# An antibody interface on the strands of an ACT domain-containing protein

A tyrosine on one strand of the target, an ACT domain-containing protein from a Bacteroidales bacterium, meets both chains of the starting antibody Fv. All structures and binding effects described here are computed, and none is measured experimentally.

Target sequence: MERIMDKYFLNVLVRDRLDILNRITTLFIQKYLPVECVSYNSTADNMAVINLICFCPDENIMKRIVNQANTMVDVSEVYYTKAYKAASKFF

Starting design: VH: EVQLVESGPALVKPTQTLTLTCSFSGFSLNAPYVSISWIRQPPGKALEWLALISGGLKPDYITYSSSLKTRLTISKDTSKSQVVLTMTNMDPVDTATYYCARSHTSDGTFELGLDLWGRGTLVTVSS VL: QPVLTQPPSASGTPGQRVTISCSGSSSDMEYYIISWYQQVPGTAPKLLIYGDDKRPSGVPDRFSGSKSATSASLAISGLQSEDEADYYCAANDIGSGLKWVFGGGTKLTVL

A model of the two together, with the target as the first chain:
Amino acid sequence: MERIMDKYFLNVLVRDRLDILNRITTLFIQKYLPVECVSYNSTADNMAVINLICFCPDENIMKRIVNQANTMVDVSEVYYTKAYKAASKFF
Amino acid sequence: EVQLVESGPALVKPTQTLTLTCSFSGFSLNAPYVSISWIRQPPGKALEWLALISGGLKPDYITYSSSLKTRLTISKDTSKSQVVLTMTNMDPVDTATYYCARSHTSDGTFELGLDLWGRGTLVTVSS
Amino acid sequence: QPVLTQPPSASGTPGQRVTISCSGSSSDMEYYIISWYQQVPGTAPKLLIYGDDKRPSGVPDRFSGSKSATSASLAISGLQSEDEADYYCAANDIGSGLKWVFGGGTKLTVL
Repeated sequence: MERIMDKYFLNVLVRDRLDILNRITTLFIQKYLPVECVSYNSTADNMAVINLICFCPDENIMKRIVNQANTMVDVSEVYYTKAYKAASKFF
Repeated sequence: EVQLVESGPALVKPTQTLTLTCSFSGFSLNAPYVSISWIRQPPGKALEWLALISGGLKPDYITYSSSLKTRLTISKDTSKSQVVLTMTNMDPVDTATYYCARSHTSDGTFELGLDLWGRGTLVTVSS
Repeated sequence: QPVLTQPPSASGTPGQRVTISCSGSSSDMEYYIISWYQQVPGTAPKLLIYGDDKRPSGVPDRFSGSKSATSASLAISGLQSEDEADYYCAANDIGSGLKWVFGGGTKLTVL
């Protein structure tokens, strides 16, 4: 049985500490959300960007993940958008 | 009322360091999803984005134009409601009107726009 | 970093509809969030469109934005003489950590 899932993109602005990547990805593991792609890129001034593409059936679940990530001390802000490409082509 | 005002020197000599201050009122940079950018516009030419600093009490997020990043430093002083841009090694091609501008979103979506602009300050770099 | 290309000029007559295009060098606009700005000569830019197609409070509904996979467009319907200005598109690259890029601008003349 196939669930309908929407594709989401997250852009997580963090202090440049690689252990934050582990804590962010754990949020998705705990909710059993498939993750298509993850990157961690250092930027200027001890900052980094985590980009993540995931599939989630309910935007309210996504908002809870965003809120949880925003509570982390080394997370500055979390941005997200619903990707507009064909939602089912990666499942 | 919500405002941004740029201040700094009108004239700078080549090789000198430019320091610009963006003073804001009517909003707080401590709010989530608020950021300040610097944008410049040489006379008669297009807008060019320079740098961004995010708000909040969390660690600041800072990013720079890739072509200019070695010359730029951005910082904030939330107690003074100010954002400061420093640009090193000024050259006559850097003559421009410099703007600061705010962006924000209410819910963390990527529906961003620079919704508030200062009037700009002209900086001339003498040859 | 993306390069945003706009026509250097556009024109129309009062009451008509004009569109201004904005395209990226890679032609894949889906990863950019587009906003549009009006600049009357001698003044600071003013936000017209954000989030590809959303209009801030106070901007007339005759201004509208759209985006396809390859380009973005600003449409101005019911063209008025006060619409004569420079128009800029800007992209926020959602993967680069809030970096902004401006297009080269379009000078709109109302005939």

Numbering is sequential along each chain rather than by an antibody scheme. The tyrosine, target Tyr79, lies against heavy-chain Tyr33, Phe110 and Leu112 and light-chain Leu98. Each candidate is built on the current lead, the best design so far.

## Heavy-chain contacts around target Ser76 and Tyr79

The heavy-chain P32K/D60W candidate is predicted to bind more strongly than the starting design. Heavy-chain Pro32 only grazes target Glu77, whereas the lysine hydrogen-bonds to the backbone of target Asn70, Val75 and Ser76. Heavy-chain position 60 stays peripheral. A lysine amine suits backbone carbonyls, but its contribution is not isolated. Both replacements are carried forward.

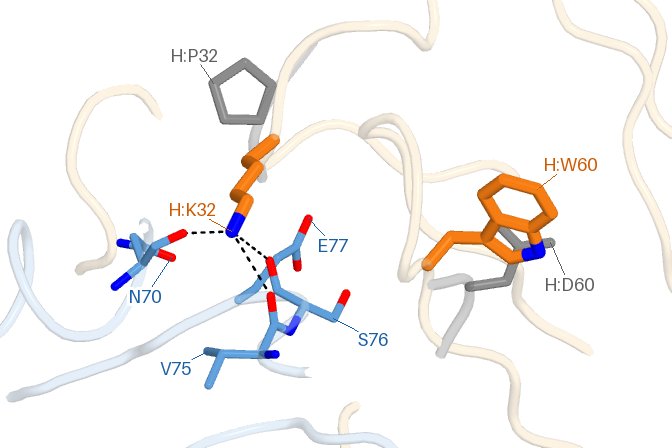
Heavy-chain P32K/D60W beside target Asn70, Val75, Ser76 and Glu77, with old side chains gray, new ones orange and target residues blue. Here and below, any dashes link polar atoms that lie close in one sampled model; the text counts only contacts that most of the models share.

The computed effect of heavy-chain P59D/F110L on binding is favorable. The aspartate trades proline's packing against target Arg15 and Val75 for a hydrogen bond to the backbone of target Asp74, despite their like charges. The leucine retains target Tyr79 and Thr81 but loses phenylalanine's other partners. These contacts do not readily explain the gain. This candidate becomes the current lead.

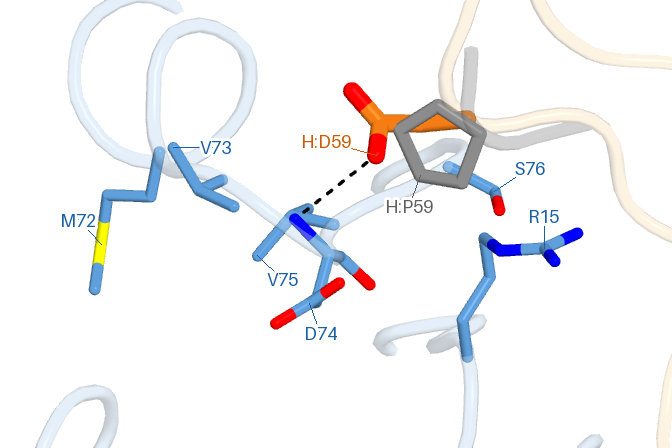
Heavy-chain P59D beside target Arg15, Asp74 and Ser76.

With heavy-chain K32I/L110V and light-chain I94A/S96A, predicted affinity falls sharply. No reliable pose emerges, and the lead stands. Isoleucine cannot make the lysine's side-chain hydrogen bonds, and two side chains touching target Tyr79 shrink; either change could contribute.

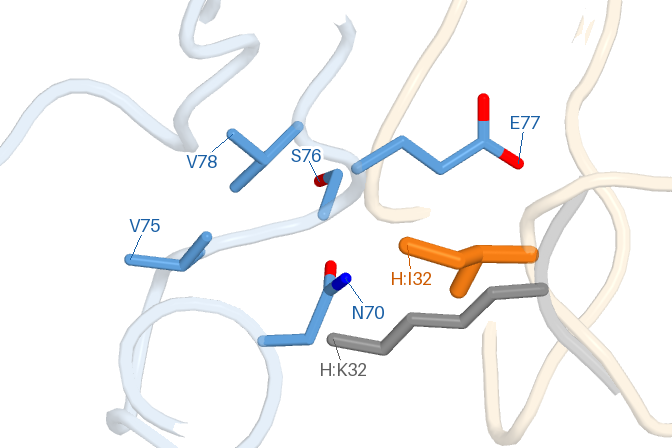
Heavy-chain K32I laid onto the earlier pose, near target Asn70, Val75 and Ser76.

Heavy-chain L57N/W60N marks a steep decline from the current lead in modelled affinity. Heavy-chain position 57 has no stable contact before or after. The tryptophan rests against target Arg15, while its successor only brushes target Met47. The pose shifts and heavy-chain Lys32 loses hydrogen bonds, although heavy-chain Asp59 gains a salt bridge to target Arg15.

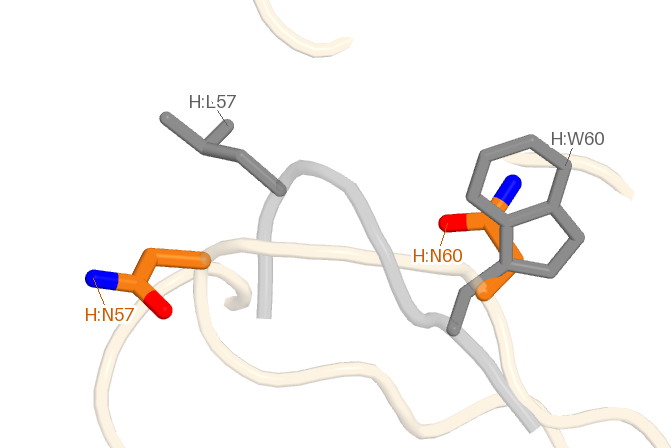
Heavy-chain L57N/W60N, with the old binder laid onto the new pose and no target residue close enough to draw.

## The light-chain loops and CDR-H3

The light-chain G95Q/W100F candidate is predicted to bind far more weakly than the current lead. The glycine's backbone hydrogen bond to target Asn51 gives way to a glancing contact, and the pose moves. Neither aromatic residue at light-chain position 100 steadily touches the target.

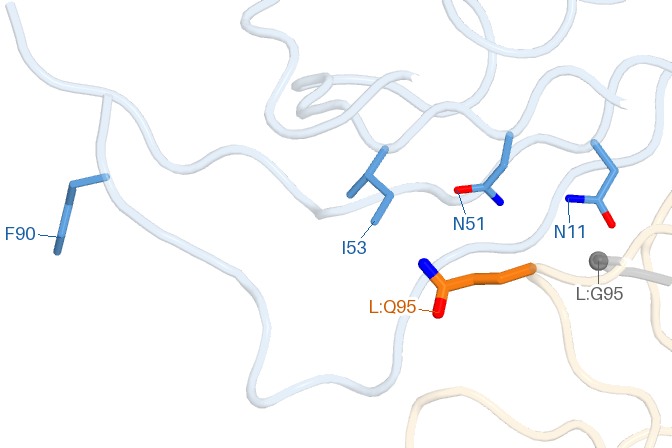
Light-chain G95Q near target Asn11, Asn51 and Ile53.

Heavy-chain S103T with light-chain G95Q also gives much weaker predicted binding than the current lead. Heavy-chain position 103 remains without a stable contact, while the glutamine packs against target Asn51 without the hydrogen bond. The repeated loss suggests that glycine permits a backbone geometry glutamine cannot, although G95Q is never tested alone.

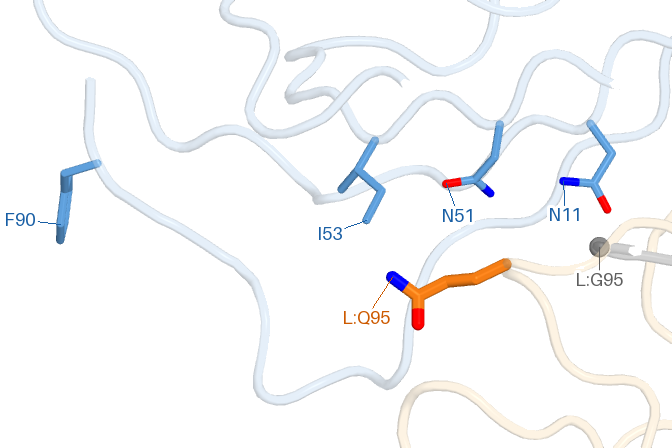
Light-chain G95Q among target Asn11, Asn51, Ile53 and Phe90.

The computed effect of heavy-chain S54Q with light-chain Y31E/S96A/G97T is strongly unfavorable. The glutamine hydrogen-bonds to target Tyr79, replacing serine's bond to target Glu77. The glutamate forms a salt bridge with target Lys89 but abandons tyrosine's contacts with target Ala86 and Ala87. The threonine reaches target Leu13, and the alanine has no steady partner. The new contacts apparently fail to repay those lost.

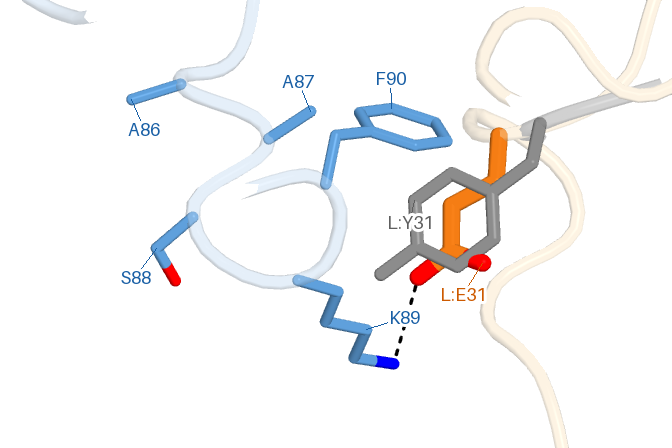
Light-chain Y31E beside target Ala86, Lys89 and Phe90.

With heavy-chain G108P and light-chain G97N, expected affinity drops far below that of the current lead. The proline preserves the backbone pairing with target Tyr80 and adds packing against target Val66, while the asparagine meets target Val49. The cost may lie in the shifted pose, where heavy-chain Lys32 loses hydrogen bonds.

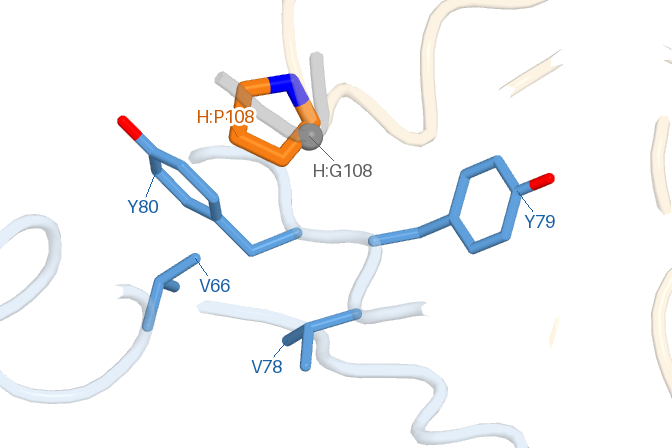
Heavy-chain G108P near target Val66 and Tyr80.

Heavy-chain L57N/W60N/D107N/E111D improves on the current lead in modelled affinity. In a shifted pose, heavy-chain Asn60 hydrogen-bonds to target Asp45, and heavy-chain Asp59 pairs with target Arg15. Heavy-chain Asp111 bonds to target Thr81, where the longer glutamate had no stable contact; heavy-chain Asn57 and Asn107 have none. Since L57N/W60N alone fares far worse, D107N/E111D makes the difference in this background, perhaps by settling CDR-H3 against the strand. All four replacements enter the lead.

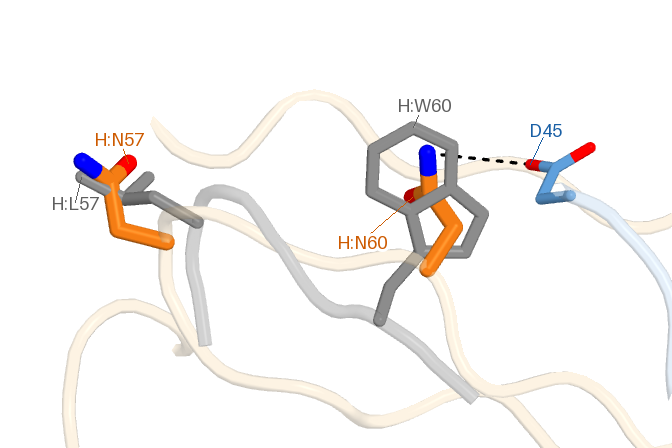
Heavy-chain L57N/W60N near target Asp45, with the old binder laid onto the new pose.

## The CDR1 tyrosines and loop glycines

For this binder, heavy-chain K32H/Y33R is predicted to hinder binding severely. The histidine touches target Asn70 without lysine's hydrogen bond. The arginine bonds to target Asn67 but loses tyrosine's packing against target Glu77 and Val78 and its bond to the latter's backbone. A flat ring may fit this strand better than a flexible cation.

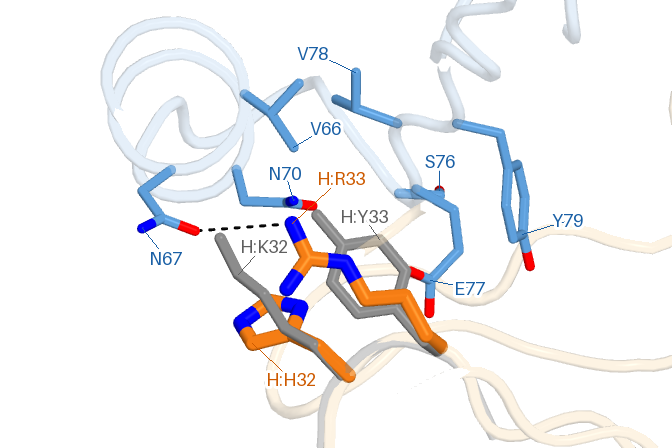
Heavy-chain K32H/Y33R near target Asn67, Asn70 and Glu77, with the old binder laid onto the new pose.

The light-chain Y31M/G97R candidate has far weaker computed binding than the current lead. The lead's tyrosine lies against target Phe9 and Ile53 and hydrogen-bonds to target Glu36; methionine, lacking both ring and hydroxyl, meets target Lys89 and Phe90 instead. The arginine gains contacts with target Asn11 and Tyr79, but its bulk may help displace the pose.

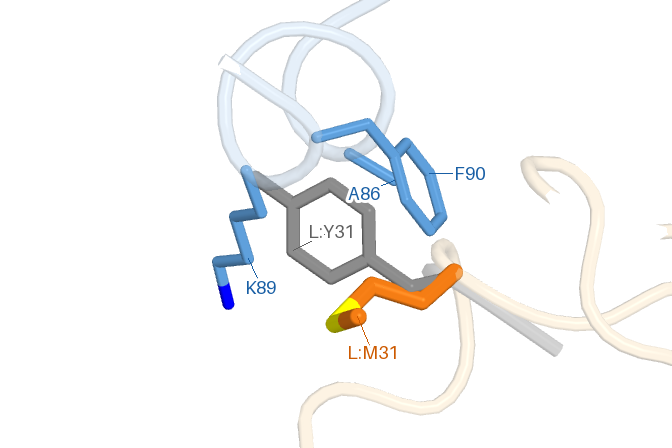
Light-chain Y31M near target Lys89 and Phe90, with the old binder laid onto the new pose.

The predicted effect of heavy-chain Y33V/G56K is highly unfavorable. No dependable pose is obtained. Valine probably cannot span target Glu77 to Tyr79 as the tyrosine does, and lysine may crowd the glycine's site beside target Glu77.

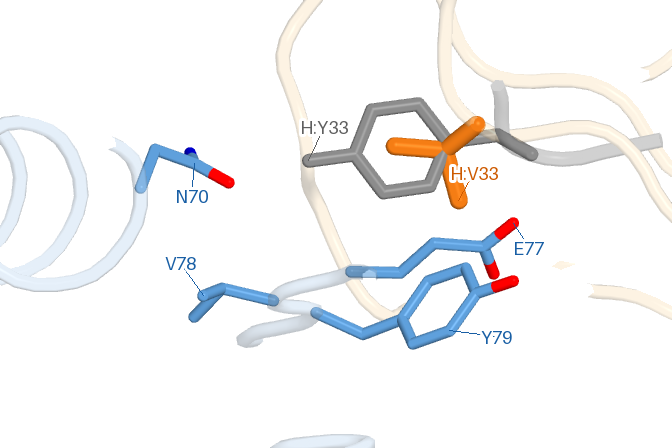
Heavy-chain Y33V near target Glu77, Val78 and Tyr79.

With heavy-chain G55D/G108N, expected affinity falls steeply. The pose is again too uncertain to interpret. The aspartate could repel nearby target Glu77, and the asparagine could disturb glycine's backbone pairing with target Tyr80.

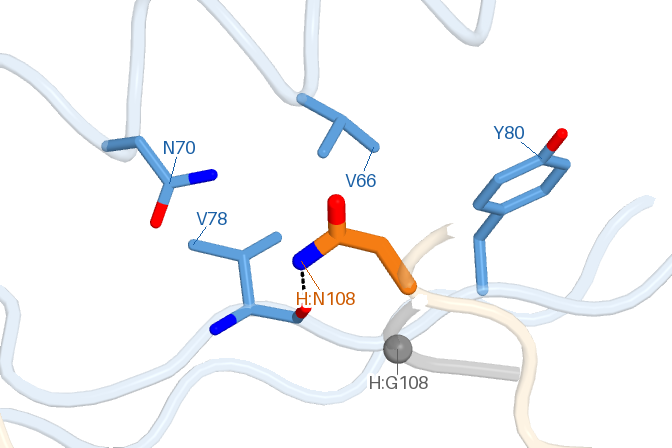
Heavy-chain G108N near target Val66, Val78 and Tyr80.

## CDR-H2 and the surface around target Arg15 and Leu13

Heavy-chain D59P/L112I brings a large decline from the current lead in modelled affinity. The restored proline packs against target Arg15 but cannot form the salt bridge, and the isoleucine loses leucine's contact with target Tyr79. Both charge and side-chain branching may matter.

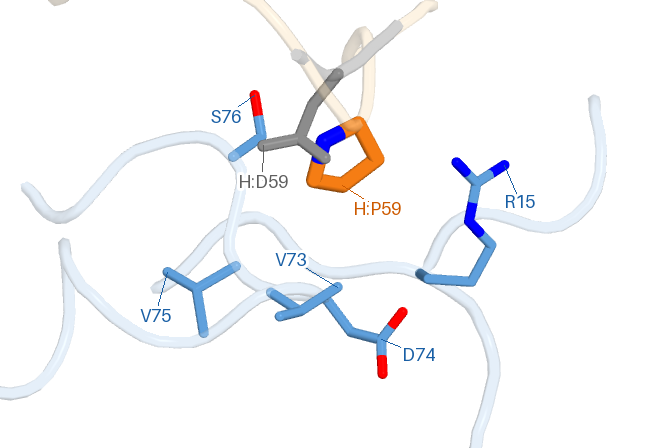
Heavy-chain D59P near target Arg15, Asp74 and Ser76, with the old binder laid onto the new pose.

Heavy-chain D59H/G108Y is predicted to hinder binding greatly. The histidine bonds to the backbone of target Val73, giving up the salt bridge. The tyrosine keeps the pairing with target Tyr80 and adds contacts with target Val66 and Asn67, which seemingly do not compensate in the altered pose.

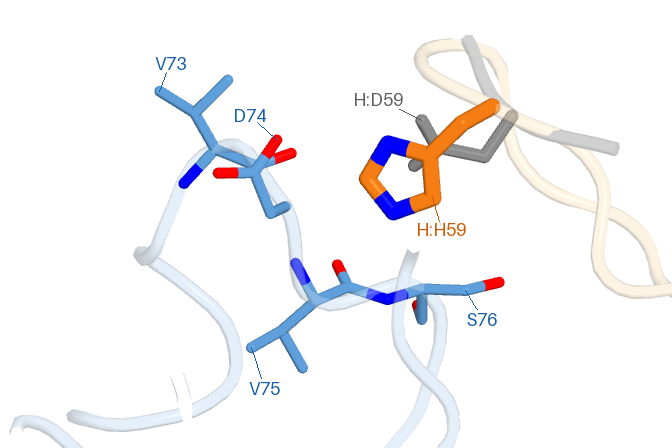
Heavy-chain D59H near target Val73 and Asp74, with the old binder laid onto the new pose.

The heavy-chain A31H/Y61W candidate is expected to bind much more weakly than the current lead. The histidine finds no steady partner. The tryptophan covers target Leu13, Met47 and Val49 as tyrosine does, but exchanges target Thr43 for Ala48. Its larger ring may disturb neighbouring heavy-chain Asp59 and Asn60, which both lose contacts.

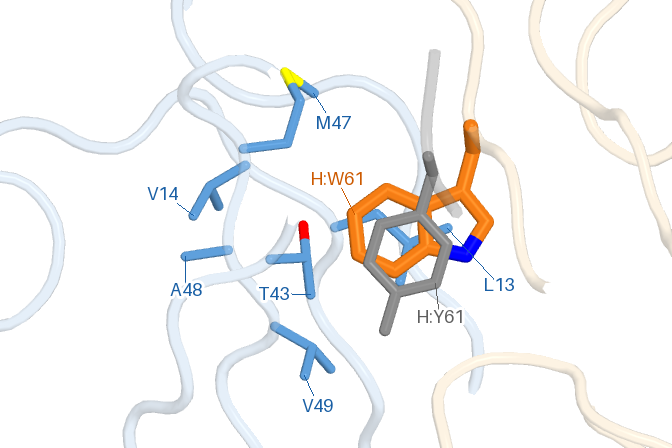
Heavy-chain Y61W beside target Leu13, Thr43, Met47 and Val49.

The computed effect of heavy-chain K58Y/D111T is markedly unfavorable. The tyrosine loses lysine's faint contact with target Arg15, and the threonine loses aspartate's hydrogen bond to target Thr81. This fits a useful role for that bond without isolating it.

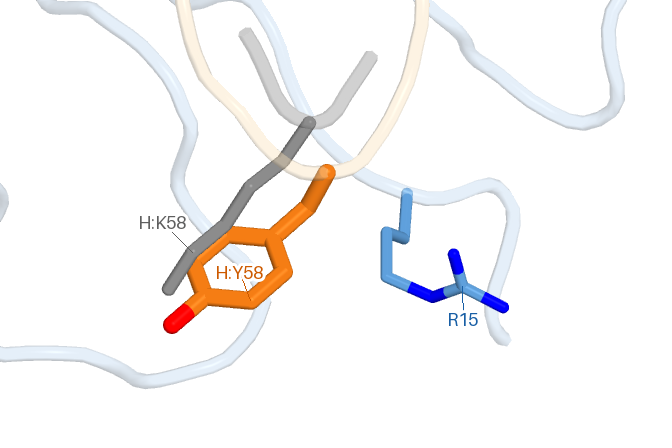
Heavy-chain K58Y near target Arg15.

With heavy-chain G55S and light-chain L98D, predicted affinity falls sharply. The serine, like the glycine, only skims target Glu77. The aspartate loses leucine's packing against target Leu13 and Tyr79, plausibly because a short, charged side chain suits that hydrophobic patch poorly.

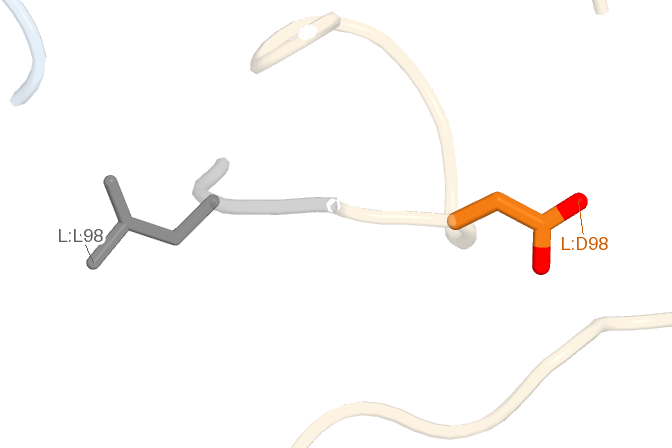
Light-chain L98D, with the old binder laid onto the new pose and no target residue close enough to draw.

## The interface as a whole

The best design carries heavy-chain P32K/L57N/P59D/D60N/D107N/F110L/E111D with an unchanged light chain. It is predicted to bind far better than the starting design, through a confidently modelled interface.

Final design: VH: EVQLVESGPALVKPTQTLTLTCSFSGFSLNAKYVSISWIRQPPGKALEWLALISGGNKDNYITYSSSLKTRLTISKDTSKSQVVLTMTNMDPVDTATYYCARSHTSNGTLDLGLDLWGRGTLVTVSS VL: QPVLTQPPSASGTPGQRVTISCSGSSSDMEYYIISWYQQVPGTAPKLLIYGDDKRPSGVPDRFSGSKSATSASLAISGLQSEDEADYYCAANDIGSGLKWVFGGGTKLTVL

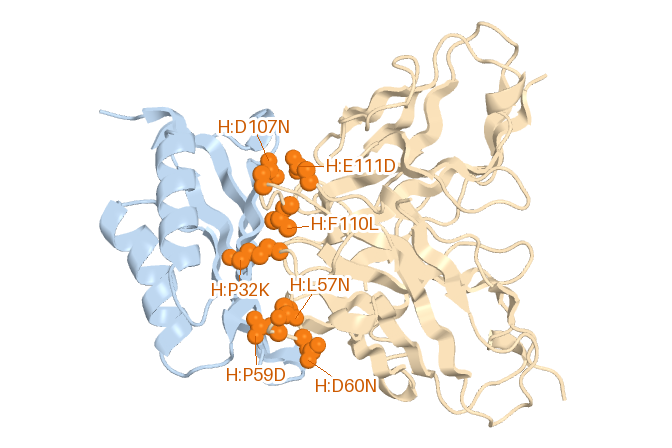
The final complex, with the target pale blue, the binder pale orange and side chains that differ from the start as orange spheres.

The predictions favor hydrophobic and aromatic cover for the target's strands. Heavy-chain Tyr33, Leu110 and Leu112 and light-chain Leu98 surround target Tyr79. Heavy-chain Tyr61 covers target Leu13, Met47 and Val49, while light-chain Tyr31 and Ile94 cover target Phe9 and Ile53. Around this core they favor matched polar groups: heavy-chain Lys32, Asp59, Asn60 and Asp111 facing target Asn70, Arg15, Asp45 and Thr81, respectively, and light-chain Glu30 facing target Lys7.

Because replacements come in groups, preferences at single positions remain inferences. Within that limit, the predictions favor keeping heavy-chain Gly108 and light-chain Gly95, whose backbones bond to target Tyr80 and Asn51, along with heavy-chain Gly55 and light-chain Gly97. They disfavor enlarging these glycines, replacing the contacting tyrosines or putting charge into the hydrophobic patch, even when new contacts appear.